Engineer: The target is a DNA methyltransferase from a Candidatus Saccharibacteria bacterium. Its site is mostly loops, mixing charged groups, nonpolar patches and exposed backbone. How does a 64-residue minibinder repay the cost of stripping water from such a surface?

Target: MKKKYQIIYADPPWEVMAGSKQGRKDGDSERSLPLTYPTMSLDEIKSLNVRDIADKNCVLFLWTINKYLEQSYEVARSWGFKPSTMLVWDKTPKGIGLGGTFTLANEYLLFCRKGKVTAEKRVKGNHWHFPREKHSKKPDFFRSMIVDTFGDIPRVELFARERHEGWDVWGNEVECTAELGSAV

Starting binder: LTVEEAHAEFPDVSKEDLQQLIDFVREEIEDGNSAYDIARELGIMGMESPRDKMLFDYVYLRLQ

The predicted pose of the binder on its target:
Amino acid sequence: MKKKYQIIYADPPWEVMAGSKQGRKDGDSERSLPLTYPTMSLDEIKSLNVRDIADKNCVLFLWTINKYLEQSYEVARSWGFKPSTMLVWDKTPKGIGLGGTFTLANEYLLFCRKGKVTAEKRVKGNHWHFPREKHSKKPDFFRSMIVDTFGDIPRVELFARERHEGWDVWGNEVECTAELGSAV
Amino acid sequence: LTVEEAHAEFPDVSKEDLQQLIDFVREEIEDGNSAYDIARELGIMGMESPRDKMLFDYVYLRLQ
């Protein structure tokens, strides 16, 4: 019987531009040397066996960005969750960005429910300001807030970059303590 | 990488914008951020702006 979790916290590697997948032709243009990134397509993310590790009563916290807001709802639903509330991480604005009229200053954490989930307390507000950390880490606040809100119950971080006390982990950048569609 | 070198490759982007991008990407690399994380921060996710991807890739690779 596989371990089931009541809290799932995930930061999927949302796809960067298709140019990173097509590779490049050397010698055609000095500007034709695209980088390749270790990302997953929307269909690959949706196909993960998150349903199999979610308890009948579970909350999901799913990181997303402006370009994938709509798709993050699709991911949550494909994993068996009902989107509920969008939480906002307000970063220190840099005033720099590409590809739009507005430079981006936020990331988003989509709170979703499955089954009958009860918080131990209500949280005032859905917006928090924290400057960016080195190594592109999310603020530790969000893990702490989740546990403080829902209690010390079985929990997993998907796409984890490091281990954190009290959390099982799964991802390409960490020694996994959780199984997601394959043996450990 | 200098702003003059970058402007020769991307003459349609102002030197001011190029200098800001170069400085930002350099700082991000020094902070240990991956190319993916920097691209995500700059907002070049998805298929909407292949030109911005080319510019970012050029700058990032030259600052390695």

Analyst: Burying nonpolar surface generally helps, provided that buried polar groups find partners. All structures and binding effects here come from prediction rather than measurement. Each variant is built on, and compared with, the incumbent, the best design so far.

Engineer: Would you expect L42N with G46I to help the binder engage? Binder L42 touches target I96 and bonds to the L98 backbone, while binder G46 hydrogen-bonds to target M17 and Y68.

Analyst: No, predicted engagement is about the same, so the starting design stays. In a shifted pose, N42 hydrogen-bonds to target R132 and I46 meets target V16 and K67. Gains and losses may cancel.

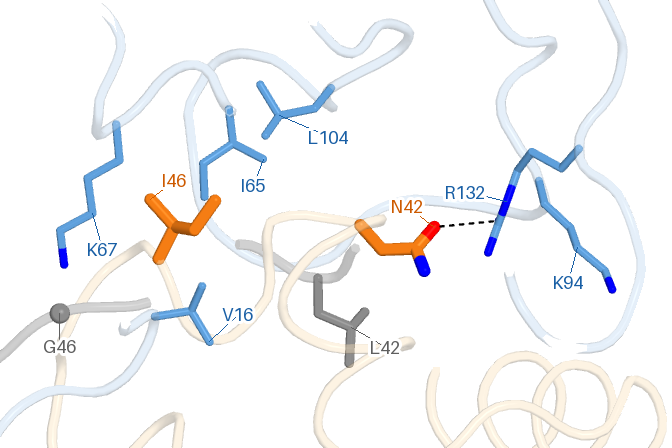
L42N and G46I near target V16, K67 and R132, with the old binder laid onto the new pose, old side chains gray, new ones orange and target residues blue. Only one of the repeated predictions is pictured each time, with dashes for its possible hydrogen bonds; the discussion ignores those that don't recur across predictions.

Engineer: Is R40K with M45Q favourable? In helix 3, binder R40 forms salt bridges with target D11 and E107, and binder M45 rests against target W14, V16 and I65.

Analyst: Yes, it is predicted to be favourable, and becomes the incumbent. The pose shifts, K40 keeps both bridges, and Q45 hydrogen-bonds to the target's I96 backbone. An amide suits exposed backbone, but either change could be responsible.

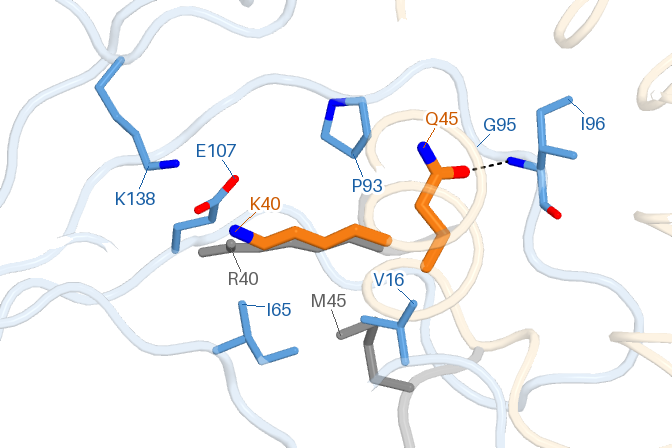
R40K and M45Q near target V16, I96 and E107.

Engineer: Would E41R with S49I outcompete the incumbent? Binder E41 pairs with target K91 and R132, while binder S49 only grazes target A18.

Analyst: No, it is expected to lose badly. No reliable pose emerges. Placing arginine between two positive target residues is a likely cause, though S49I may contribute.

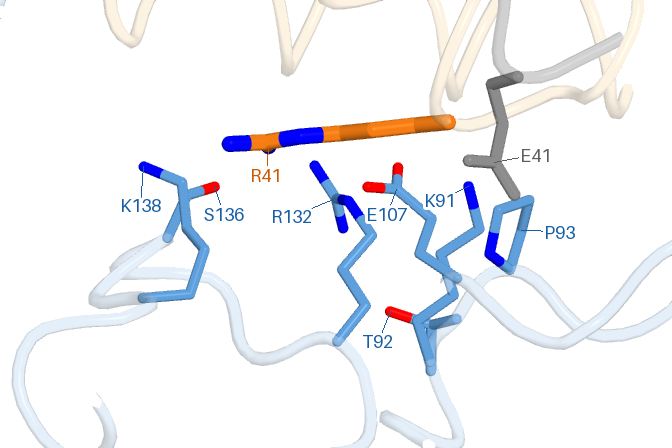
E41R near target K91, E107 and R132.

Engineer: Should E28D, Q45K and K53P help? Binder E28 pairs with target R132, Q45 bonds to target I96, and K53 contacts target M17, L35 and Y37.

Analyst: No, they are predicted to hinder engagement severely. The binder cannot be placed with confidence. Proline may disrupt helix 4, and lysine cannot accept hydrogen bonds as glutamine does.

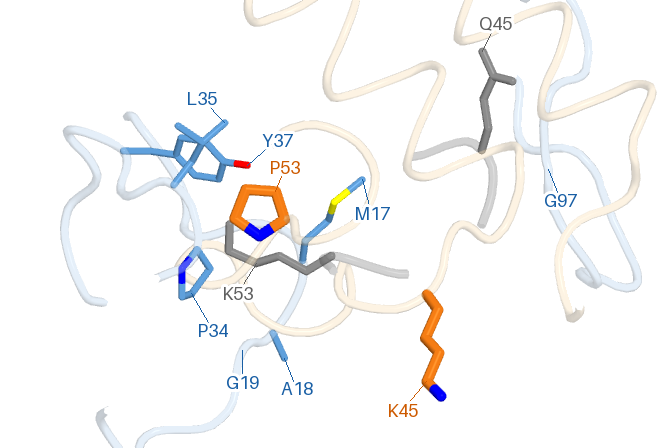
K53P and Q45K laid onto the earlier design's pose, near target M17, Y37 and G97.

Engineer: Is L42F with Y60I favourable? Binder L42 now lies against target M17 and I96, and binder Y60 against target L35.

Analyst: No, the prediction is unfavourable. Both positions keep their partners, but binder Q45 loses its bond to target I96. The bulkier phenylalanine may disturb the nearby fit.

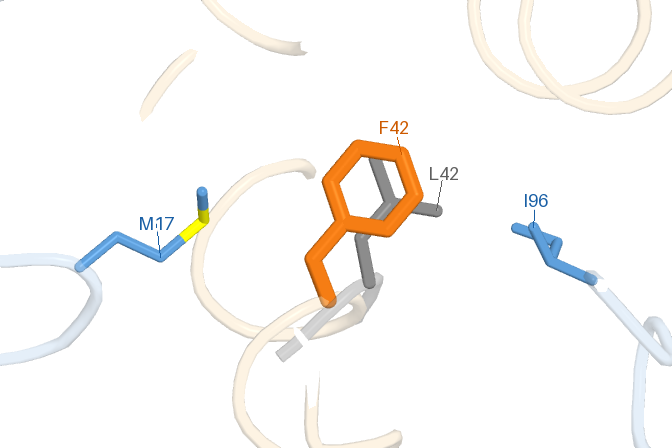
L42F beside target M17 and I96.

Engineer: Would K53L outcompete the incumbent? This lysine touches target M17 and hydrogen-bonds to target Y37 and the L35 backbone.

Analyst: No, it is expected to lose. The pose moves, and leucine meets target M17 and S20. Its side chain cannot make those hydrogen bonds, which probably explains the loss.

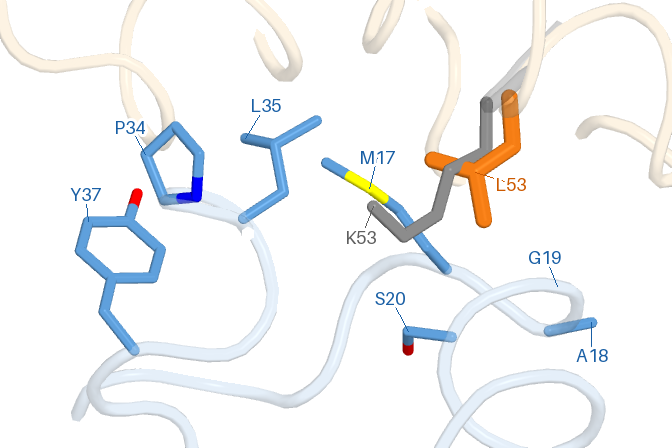
K53L near target M17, S20, L35 and Y37.

Engineer: Would you expect L42Y, E48F and Y60V to help? The old residues contact target M17 and I96, the A18 backbone, and L35, respectively.

Analyst: No, predicted engagement weakens. Y42 meets target I96 and L98, and V60 keeps target L35. F48 reaches target M17 while binder M47 loses it, so the new packing may merely displace the old.

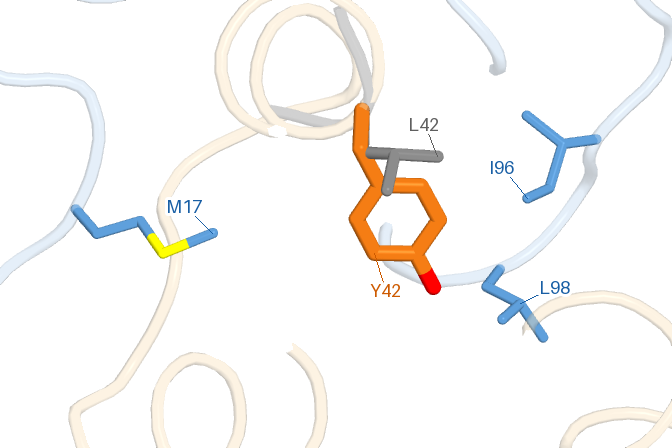
L42Y among target M17, I96 and L98.

Engineer: Are E9L, E28D and L61T favourable together? Binder E9 has no stable partner, E28 pairs with target R132, and L61 touches target L35.

Analyst: Yes, they are computed to be favourable, and all three carry forward. L9 meets target E30 and R31, D28 keeps the bridge, and T61 touches target L33. Binder F10 and Y58 also join this loop, suggesting a benefit from a broader interface, though no single change can be credited.

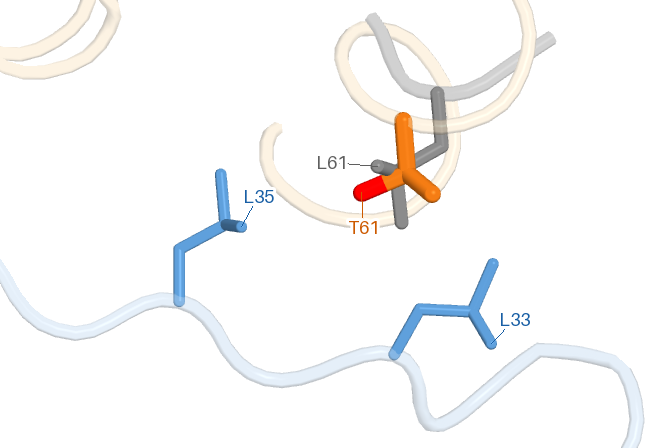
L61T beside target L33 and L35.

Engineer: Would M47F beat this incumbent? The methionine nestles among target M17, I96 and L98.

Analyst: No, it is predicted to lose. Phenylalanine keeps target M17 and L98 but misses I96. A rigid ring probably follows this surface less well than a flexible chain.

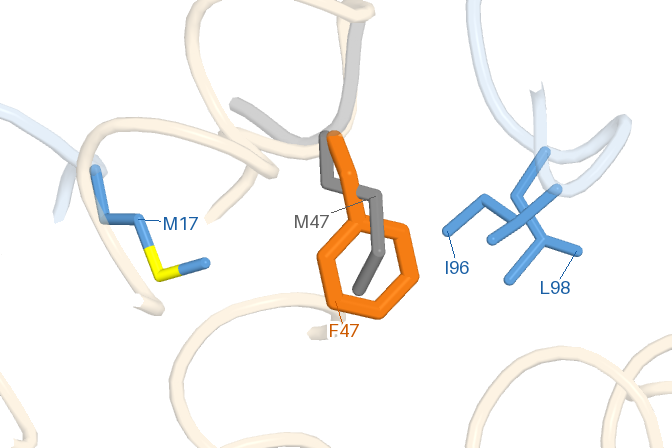
M47F among target M17, I96 and L98.

Engineer: Should D31E help? The aspartate lies against target K134 and shares a backbone hydrogen bond with target H135.

Analyst: No, it is expected to hinder engagement. Glutamate only brushes those residues, and binder K40 loses its bridge to target E107. The charge is unchanged, so extra length is the likely problem.

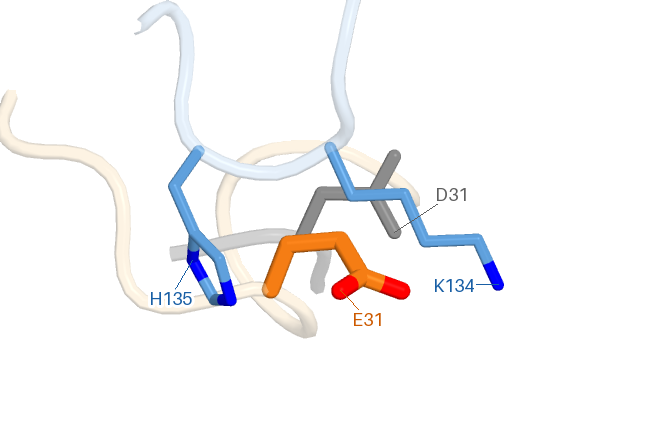
D31E beside target K134 and H135.

Engineer: Is L42M with G46A favourable? Binder L42 touches target M17, and binder G46 skims target L98, G99 and G100.

Analyst: No, it is modelled as unfavourable. M42 moves to target I96 and L98, and A46 meets target L104, but binder K40 loses its bridge to target D11. The added packing may not repay the disturbance.

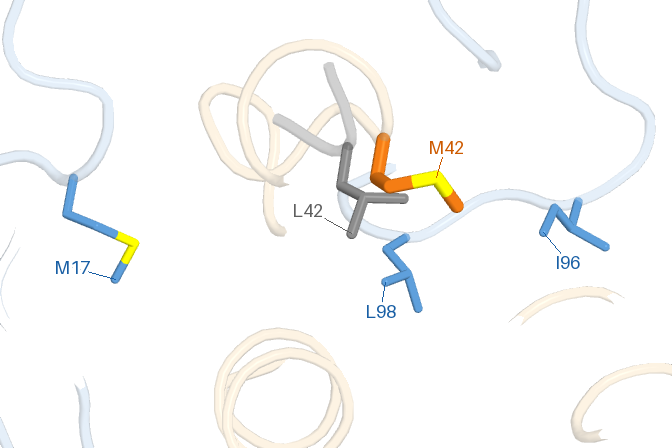
L42M near target M17, I96 and L98.

Engineer: Would D12E, N33Y and K40R outcompete the incumbent? Binder D12 has no lasting contact, N33 hydrogen-bonds to target H135 and S136, and K40 bridges to target D11 and E107.

Analyst: No, this variant is predicted to lose. E12 pairs with target R31, Y33 lies along target K134 to S136, and R40 keeps both bridges. However, the pose shifts and binder D31 loses its bond to target H135, so the rearrangement may outweigh the gains.

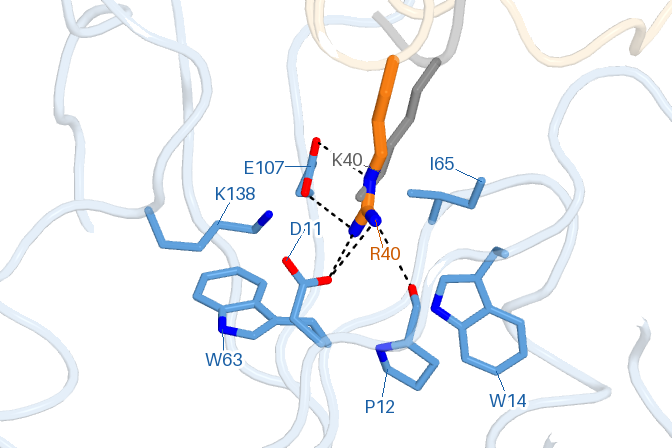
K40R near target D11, P12, E107 and K138.

Engineer: Would you expect D37R with E41M to help? Binder D37 pairs with target R161, and binder E41 with target K91 and R132.

Analyst: No, predicted engagement is far poorer. There is no dependable pose. Removing two acids and adding a positive charge probably turns attraction to this basic patch into repulsion.

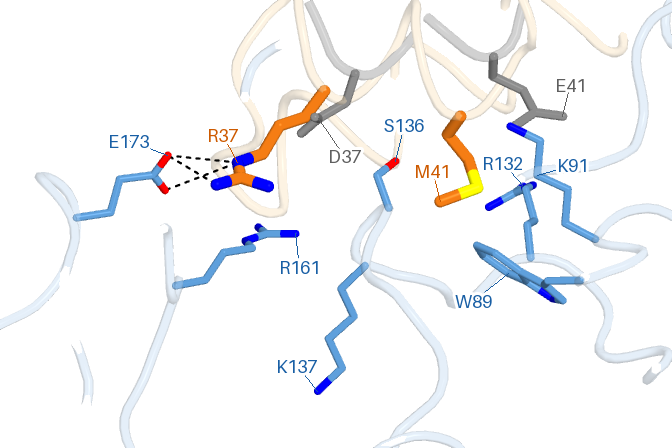
D37R and E41M near target K91, R132 and R161.

Engineer: Is G43A favourable? This helix 3 glycine hardly reaches target M17.

Analyst: Yes, the prediction is favourable, and the change is kept. Alanine touches target V16, and binder I44 gains target A105. The methyl group plausibly fills a small gap while steadying the helix.

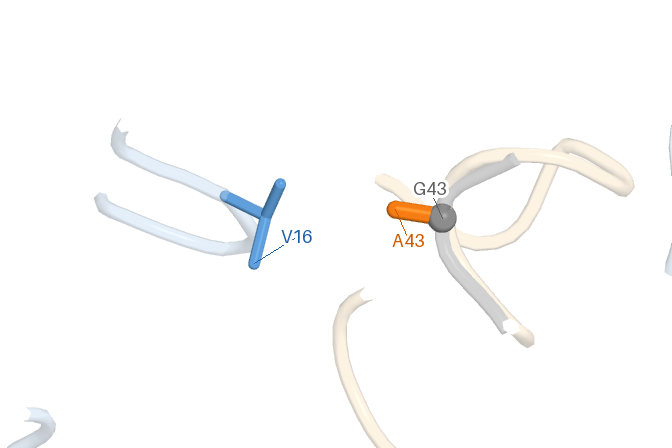
G43A beside target V16.

Engineer: Would E41H with E48L outcompete the incumbent? Binder E41 bridges to target K91 and R132, and binder E48 now to target K67.

Analyst: No, it is expected to lose. H41 hydrogen-bonds to target R132 and S136, and L48 makes a backbone bond with target A18. These probably cannot replace the salt bridges.

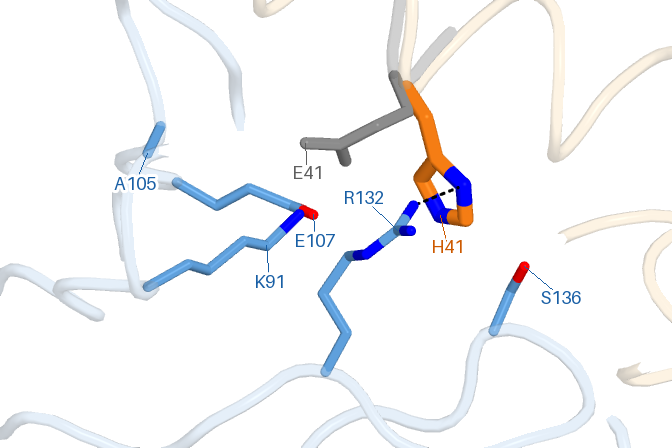
E41H near target K91, R132 and S136.

Engineer: Should D12E and N33Y help with K40 left in place? Binder D12 still lacks a steady partner, and N33 bonds to target H135 and S136.

Analyst: Yes, they are predicted to help, and both carry forward. E12 pairs with target R31, while Y33 spreads along the target loop from R132 to S136, hydrogen-bonding to R132 and the E133 backbone. This suggests K40R was the liability earlier, although the binder has since gained G43A too.

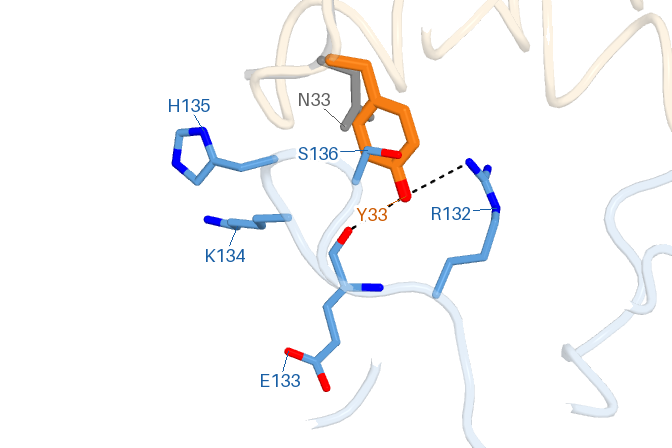
N33Y along target R132, E133, K134, H135 and S136.

Engineer: Are E12R, Q45F and G46Y favourable? Binder E12 pairs with target R31, Q45 bonds to the backbone of target K94, I96 and G100, and G46 grazes target L98 and G100.

Analyst: No, they are computed to be strongly unfavourable. R12 finds no stable partner, F45 meets target G95, L104 and A105, and Y46 scarcely reaches target F102. Charge reversal and lost hydrogen bonds could both contribute.

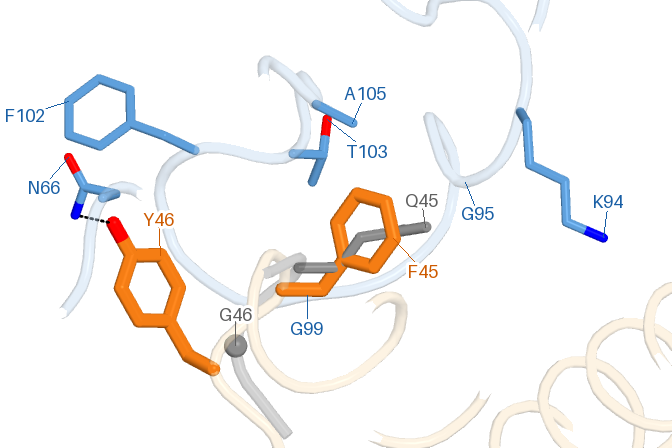
Q45F and G46Y near target K94, G95, F102 and A105.

Engineer: Which design is best overall?

Analyst: The one carrying E9L, D12E, E28D, N33Y, R40K, G43A, M45Q and L61T. It is predicted to bind far better than the start, with a confidently modelled interface.

Final binder: LTVEEAHALFPEVSKEDLQQLIDFVREDIEDGYSAYDIAKELAIQGMESPRDKMLFDYVYTRLQ

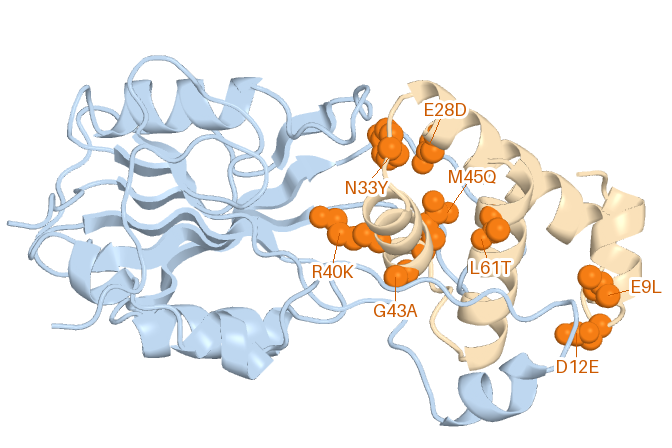
The whole final complex, with the target pale blue, the binder pale orange and side chains that differ from the start as orange spheres.

Engineer: What does this target want from a binder?

Analyst: The predictions favour matched charges, with helix 3 at the centre. Binder acids D28, D37, E41 and E48 face target R132, R161, K91 and K67, respectively, and binder K40 faces target E107. They also favour side chains that hydrogen-bond to exposed loop backbone, as binder Y33, Q45 and K53 do.

For packing, fit appears to matter more than bulk: a small alanine at binder position 43, a flexible methionine at 47 and a short aspartate at 31. Binder Y36, I44 and D57 make broad contacts but are never varied. At the edge, binder L9 and E12 extend the interface to target R31, though both arrive alongside other changes.

The predictions argue against removing or reversing the acids at binder positions 37 and 41, and against replacing Q45 or K53. No variant that replaces binder L42 comes out ahead. Much of this rests on combined changes, but added contacts often fail to improve predicted binding when existing salt bridges or hydrogen bonds are lost.